The target was a DUF4240 domain-containing protein from Gemmataceae, possibly a single domain of a longer chain. Its site combined helices and loops, with hydrophobic patches among many acidic side chains.

Target sequence: MVNDDDVRVEFDPEREIPEWFWDRIDQGGHDPVRFLEVARQMDRTALAELIRLFDELANLFVHPPFRPPFPTLDAYLEDTGYWVLSQGKDFFHRVWQDPASFWDLKRRDVSVTLAEQSFQGIPDSVWAERFPDEDVPGHRQA

Starting binder, a 92-residue minibinder: DEEDEEKANKLMKIVKSMLHELKRAGNRMTAEEFKEAMNKTVEKAMKLVNSRIKDEEFKEMLKVEVIKKFNQVNILMTYLLKERERARERER

Co-folded model of the target and the binder:
């Protein structure tokens, strides 16, 4: 079957997302403080890869079919994507297979709650702590 | 309408850049200095939203997202800065 304008046509999570990423998320255990310690233990190269990958994966949700048919902001979709990823591999796959469930996360209200349960920005903050004279590694390239 | 959406997304990229710089600069600050810098940065971001976005729907969406982004940064940075102070006190 020919797929629509759908980000899932060009991105296969089982092939494209390395197991080490999910291992790091699982080590966080839904606890931002614990995930901060996970990031602190990573070497420079691994931390840069985590920052880049986390951002790239969250950005998948900015595109159809996860982009809703109503007005929204790229940043809001990206934030929700970070939260989805922070919940782990199984939850991510359930959302990936059912884009309408992404819309049902009650976008506006969820953003406050998601900040407390999301790992978004934690690797970036650890980078800024350890390498204060360097820009955070590029998340998206033009 | 679509022009306003594009403007709103572009403005959020500017806000993200302001946040990256604030986080970078914040590592050389006390928690209190960071709080002050955060407040000034939020004020600046809100002025940009009010001046550049005319569509009330997108203006409101932007204001909510700006507050959320700054709150996320505030929580994380305040935690890190206070933790660093405690660690230095333990080593003395």
């Amino acid at each position: 079957m020919v797929n629509d304008d759908d980000v899932r046509v060009e991105f296969d999570p089982e092939r494209e997302i390395p197991e080490w990423f999910w291992d790091r998320i699982d080590q966080g255990g839904h606890d931002p403080v614990r995930f901060l310690e996970v990031a602190r233990q990573m070497d420079r190269t691994a931390l840069a890869e985590l920052i880049r990958l986390f951002d790239e994966l969250a950005n998948l949700f900015v595109h159809p079919p996860f982009r809703p048919p109503f007005p929204t902001l790229d940043a809001y979709l990206e934030d929700t994507g970070y939260w989805v990823l922070s919940q782990g591999k199984d939850f991510f796959h359930r959302v990936w297979q059912d884009p309408a469930s992404f819309w049902d996360l009650k976008r506006r209200d969820v953003s406050v709650t998601l900040a407390e349960q999301s790992f978004q920005g934690i690797p970036d903050s650890v980078w800024a702590e350890r390498f204060p004279d360097e820009d955070v590694p590029g998340h998206r390239q033009a | 309408d679509e022009e306003d959406e594009e403007k709103a997304n572009k403005l959020m990229k500017i806000v993200k850049s302001m946040l990256h710089e604030l986080k970078r600069a914040g590592n050389r600050m006390t928690a209190e200095e960071f709080k002050e810098a955060m407040n000034k940065t939020v004020e600046k971001a809100m002025k940009l939203v009010n001046s550049r976005i005319k569509d009330e729907e997108f203006k409101e969406m932007l204001k909510v997202e700006v507050i959320k982004k700054f709150n996320q940064v505030n929580i994380l940075m305040t935690y890190l800065l206070k933790e660093r102070e405690r660690a230095r006190e333990r080593e003395r």

The binder's first helix ran past the target's D74, E78 and D135, while its third helix covered P71 to Y76 and reached I122, V33 and L36. All structures and binding effects here were computed, not measured, and may be mistaken. Each candidate carried one binder substitution and was compared with the reference, the best design up to that point.

## Candidate 1: L80N

Our model suggested that L80N hindered recognition of the target. The leucine, on the third helix, had rested against the target's L36, whereas asparagine hydrogen-bonded to the target's R40. The new bond apparently did not repay the lost hydrophobic contact.

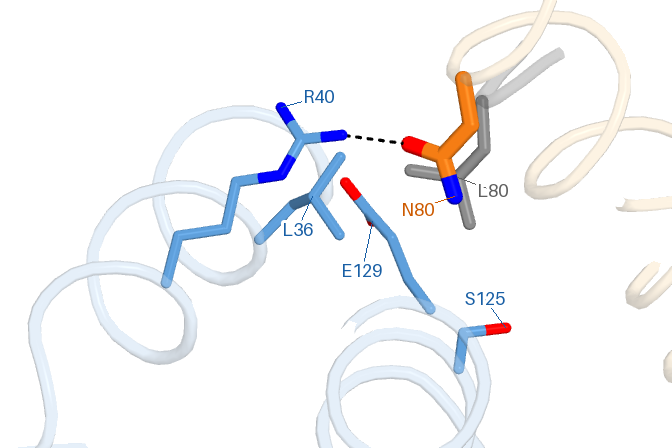
L80N beside the target's L36, R40, S125 and E129, with the old side chain gray, the new one orange and target residues blue. Dashes in these pictures mark polar contacts in a single prediction; a bond that most other predictions lack is treated as absent in the text.

## Candidate 2: E65D

Following E65D, the complex was predicted to be much less stable. This third-helix glutamate had lain against the target's A75 and Y76, close to the like-charged D79. With aspartate, no reliable binding arrangement emerged. The charge was unchanged, so the shorter reach may have been responsible.

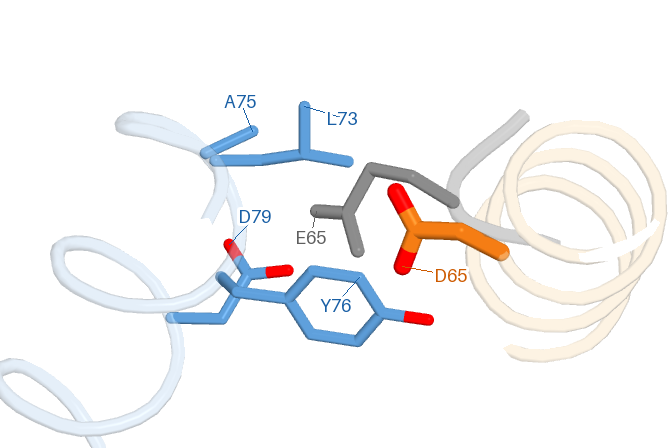
E65D with the target's L73, A75, Y76 and D79.

## Candidate 3: N27K

The predicted outcome of N27K was a destabilized complex. Asparagine and lysine both hydrogen-bonded from the first helix to the backbone of the target's A128, so the contacts did not explain the loss.

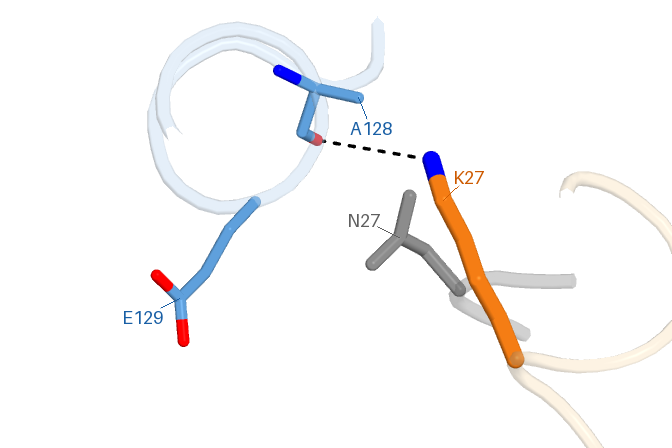
N27K near the target's A128 and E129.

## Candidate 4: E65K

The model suggested that E65K severely hindered recognition. A positive charge might have seemed a better neighbor for the target's D79, yet the binder could no longer be placed with confidence. Glutamate's fit against the target's A75 and Y76 perhaps mattered more than the nearby repulsion.

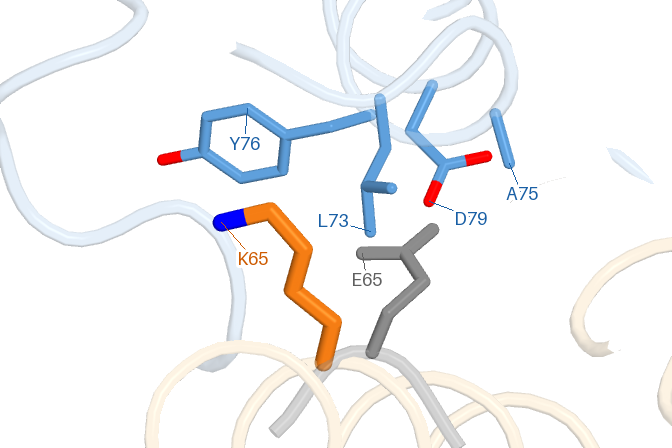
E65K among the target's L73, A75, Y76 and D79.

## Candidate 5: L80E

With L80E, the computed complex was far less stable, and its geometry became uncertain. Glutamate could in principle have paired with the target's R40, but it also put a charge where leucine had covered the target's L36. Both polar replacements thus pointed to a preference for hydrophobic contact here.

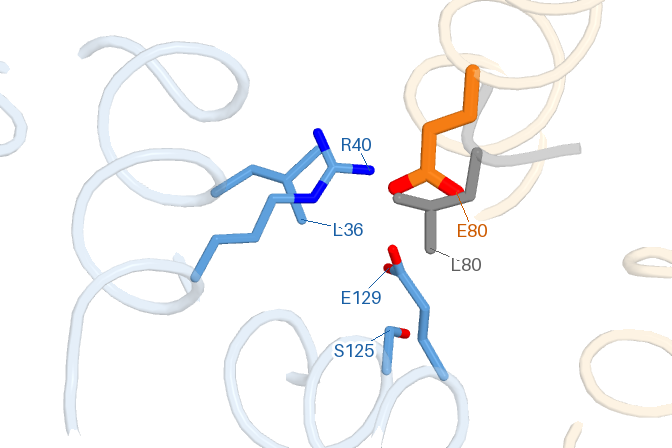
L80E with the target's L36, R40, S125 and E129.

## Candidate 6: N9R

N9R was predicted to destabilize the complex greatly. The first-helix asparagine had sat against the target's D74 and hydrogen-bonded to its backbone. Arginine gave no dependable model of the complex, suggesting that a long, positive side chain could not replace that close polar fit, even beside an acid.

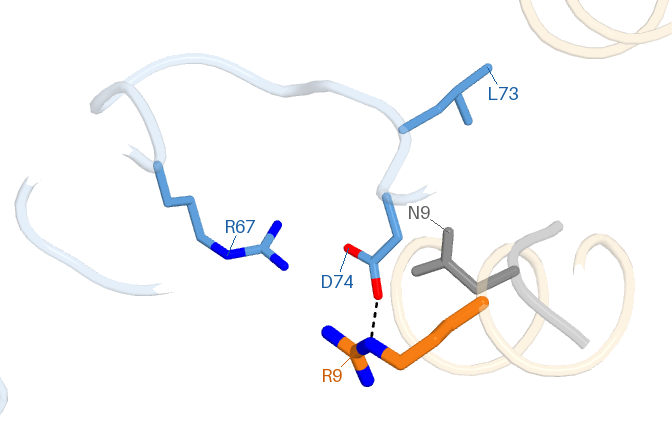
N9R near the target's R67, L73 and D74.

## Candidate 7: Y79F

Our model indicated that Y79F badly impaired recognition, leaving the binder's placement unresolved. The tyrosine, on the third helix, had leaned on the target's V33 and L36. Phenylalanine removed only the hydroxyl, which had no identified partner in the reference, so the contacts left this large effect unexplained.

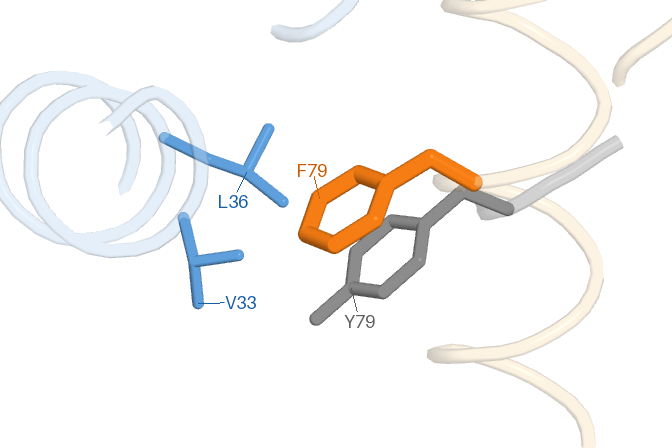
Y79F beside the target's V33 and L36.

## Candidate 8: K68R

Following K68R, the modelled complex was more stable. Lysine had touched the target's S111 from the third helix, whereas arginine lay against the target's Y76, and the binder's M61 gained contact with the target's P71. The flat guanidinium group may have suited the aromatic ring while preserving the charge. This candidate became the reference.

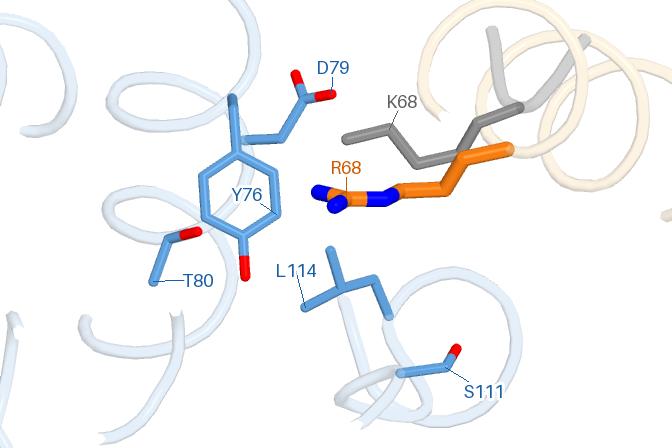
K68R with the target's Y76, D79, T80, S111 and L114.

## Candidate 9: E65H

The expected effect of E65H was to destabilize the complex. Histidine kept the contact with the target's Y76 and hydrogen-bonded to D79, but gave up A75. Elsewhere, the binder's R68 gained a salt bridge to the target's D109, and its R24 and K69 also added contacts. However, its E57 and M61 left the target's P71, and its Q72 lost a hydrogen bond to the target's Q120. As with aspartate and lysine, the replacement seemed to disturb how the helix sat.

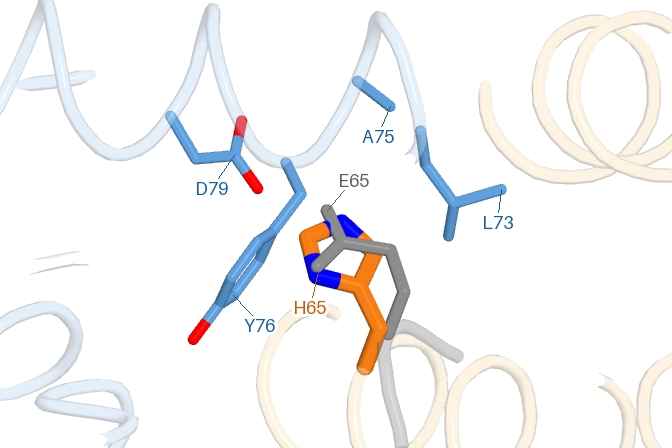
E65H beside the target's L73, A75, Y76 and D79.

## Candidate 10: L76A

The model suggested that L76A greatly hindered recognition. The third-helix leucine had nestled against the target's I122, while alanine only grazed the target's L36 and S125. The binder's Y79 gained a hydrogen bond to the target's E37, but its E57 lost contact with the target's P71. The small side chain probably left a hydrophobic space unfilled.

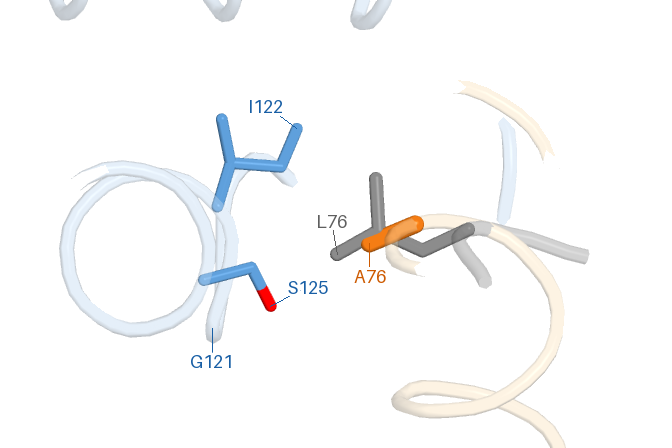
L76A near the target's G121, I122 and S125.

## Candidate 11: M61N

After M61N, the complex was predicted to be far less stable, with no convincing docked arrangement. Methionine had stretched from the third helix across the target's P71, T72 and L73. A short polar amide was presumably a poor match for this largely nonpolar loop surface.

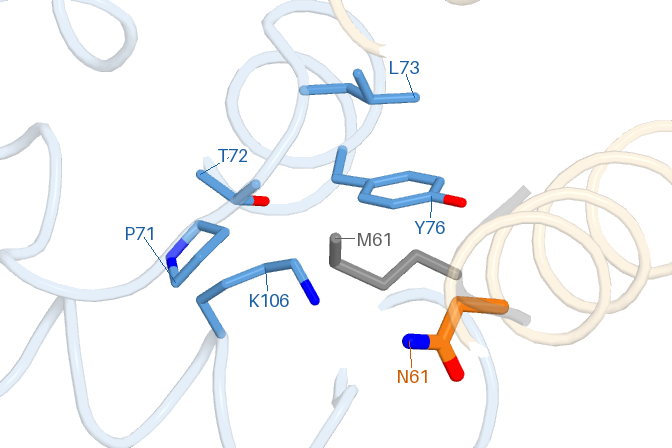
M61N with the target's P71, T72, L73, Y76 and K106.

## Candidate 12: A8T

The computed outcome of A8T was a less stable complex. Alanine on the first helix had only brushed the target's L73. Threonine made fuller contact, but the binder's F58 lost its hold on the target's P71. The added bulk may have nudged the loop away from the third helix.

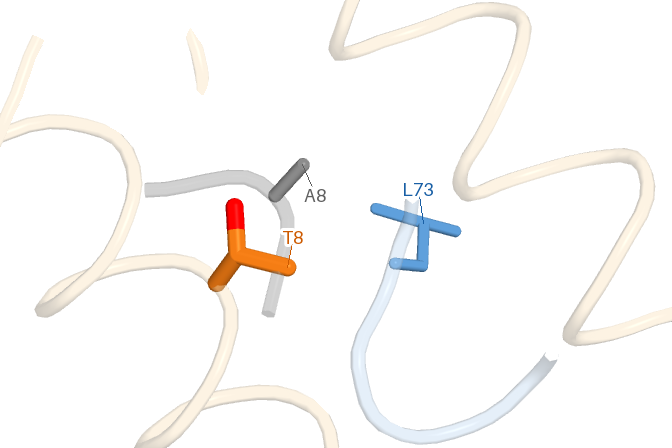
A8T beside the target's L73.

## Candidate 13: V64E

Our model suggested that V64E enhanced recognition. Neither side chain at this third-helix position made lasting contact with the target, although the neighboring binder residue E65 gained contact with the target's L73. The benefit was probably indirect, perhaps because glutamate favors a helix more than valine does. The new reference carried K68R+V64E.

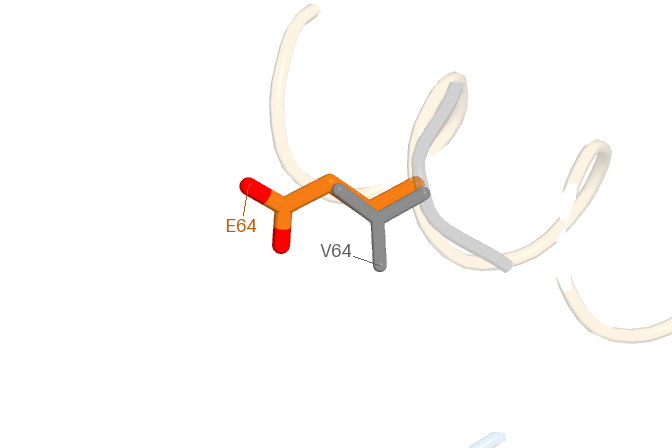
V64E, with no target residue close enough to be drawn.

## Candidate 14: N9M

Following N9M, the predicted complex was much less stable and could not be reliably positioned. Methionine's side chain could not reproduce asparagine's hydrogen bond to the backbone of the target's D74. Together with the arginine result, this argued for a compact polar group here.

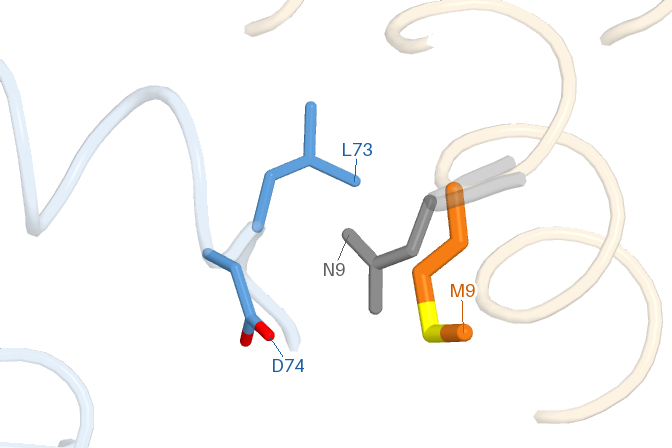
N9M near the target's L73 and D74.

## Candidate 15: M61L

M61L was predicted to stabilize the complex. Leucine touched the target's P71 and L73, just as methionine did in the current reference, so the contacts alone did not explain the gain. Unlike asparagine, it kept the position hydrophobic, and its less flexible side chain may have cost less to order. It joined the reference.

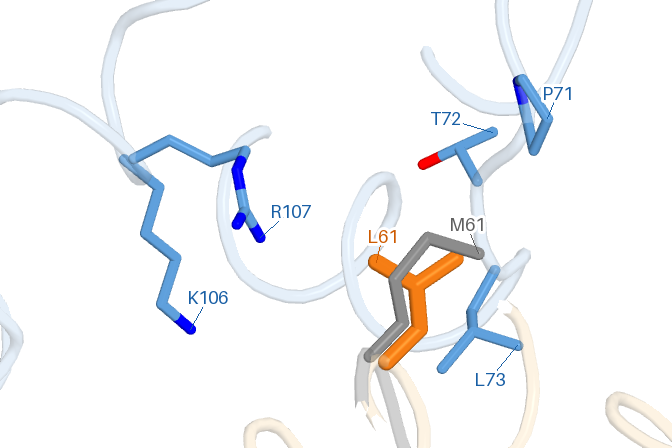
M61L with the target's P71, T72, L73, K106 and R107.

## Candidate 16: S17H

The model suggested that S17H left recognition essentially unchanged. The first-helix serine had rested on the target's A142, whereas histidine only skimmed the target's Q141. This contact with the end of the target chain seemed to matter little, and serine was retained.

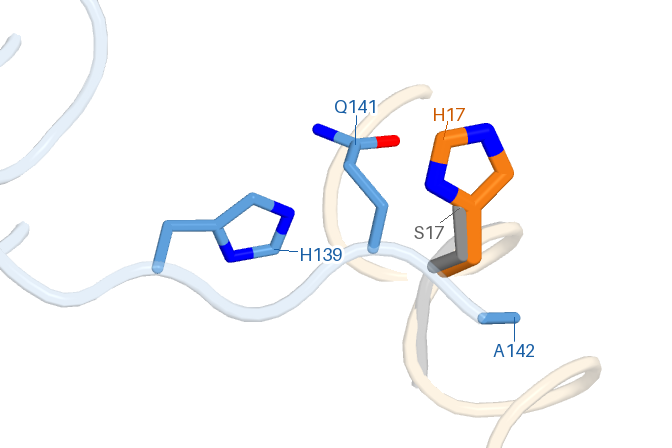
S17H near the target's H139, Q141 and A142.

## The final design and the target's preferences

The best design carried M61L+V64E+K68R. It was predicted to bind far better than the start, with a confidently modelled interface.

Final sequence: DEEDEEKANKLMKIVKSMLHELKRAGNRMTAEEFKEAMNKTVEKAMKLVNSRIKDEEFKELLKEEVIRKFNQVNILMTYLLKERERARERER

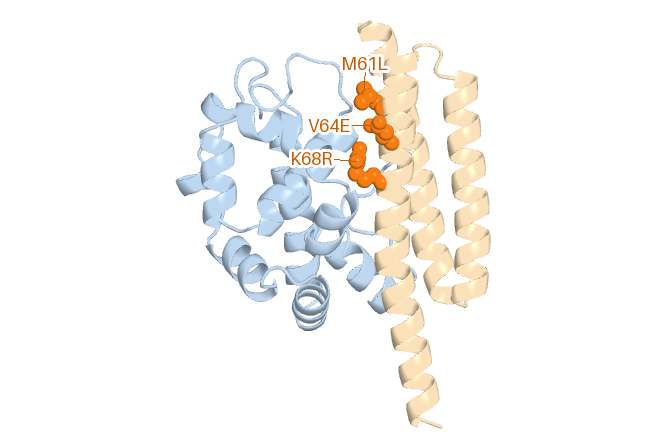
The whole final complex, with the target pale blue, the binder pale orange and side chains that differ from the start as orange spheres.

The predictions favored hydrophobic side chains at both ends of the third helix's footprint. At one end, the binder's F58, L61 and L62 covered the target's P71 and L73, with leucine preferred at 61. At the other, the binder's L76 met the target's I122, while its Y79 and L80 covered the target's V33 and L36. Between them, glutamate was the best residue tried at binder position 65, despite the nearby acid. Glutamate was also favored at 64, away from the target, and arginine at 68, although it lay against the target's S111 in the final model, leaving the role of Y76 uncertain.

On the first helix, the predictions favored a compact hydrogen-bonding asparagine at 9, facing the target's D74, along with alanine at 8 and asparagine at 27. Salt bridges from the binder's E5, K16, R24, R28, K69 and E83 completed the interface, but those positions were never varied.

The changes predicted to weaken binding were polar side chains at binder positions 61 and 80, a small one at 76, long ones at 9, extra bulk at 8 and removal of the hydroxyl at 79. Adding positive charge simply because a target acid lay nearby was also disfavored, at both 9 and 65.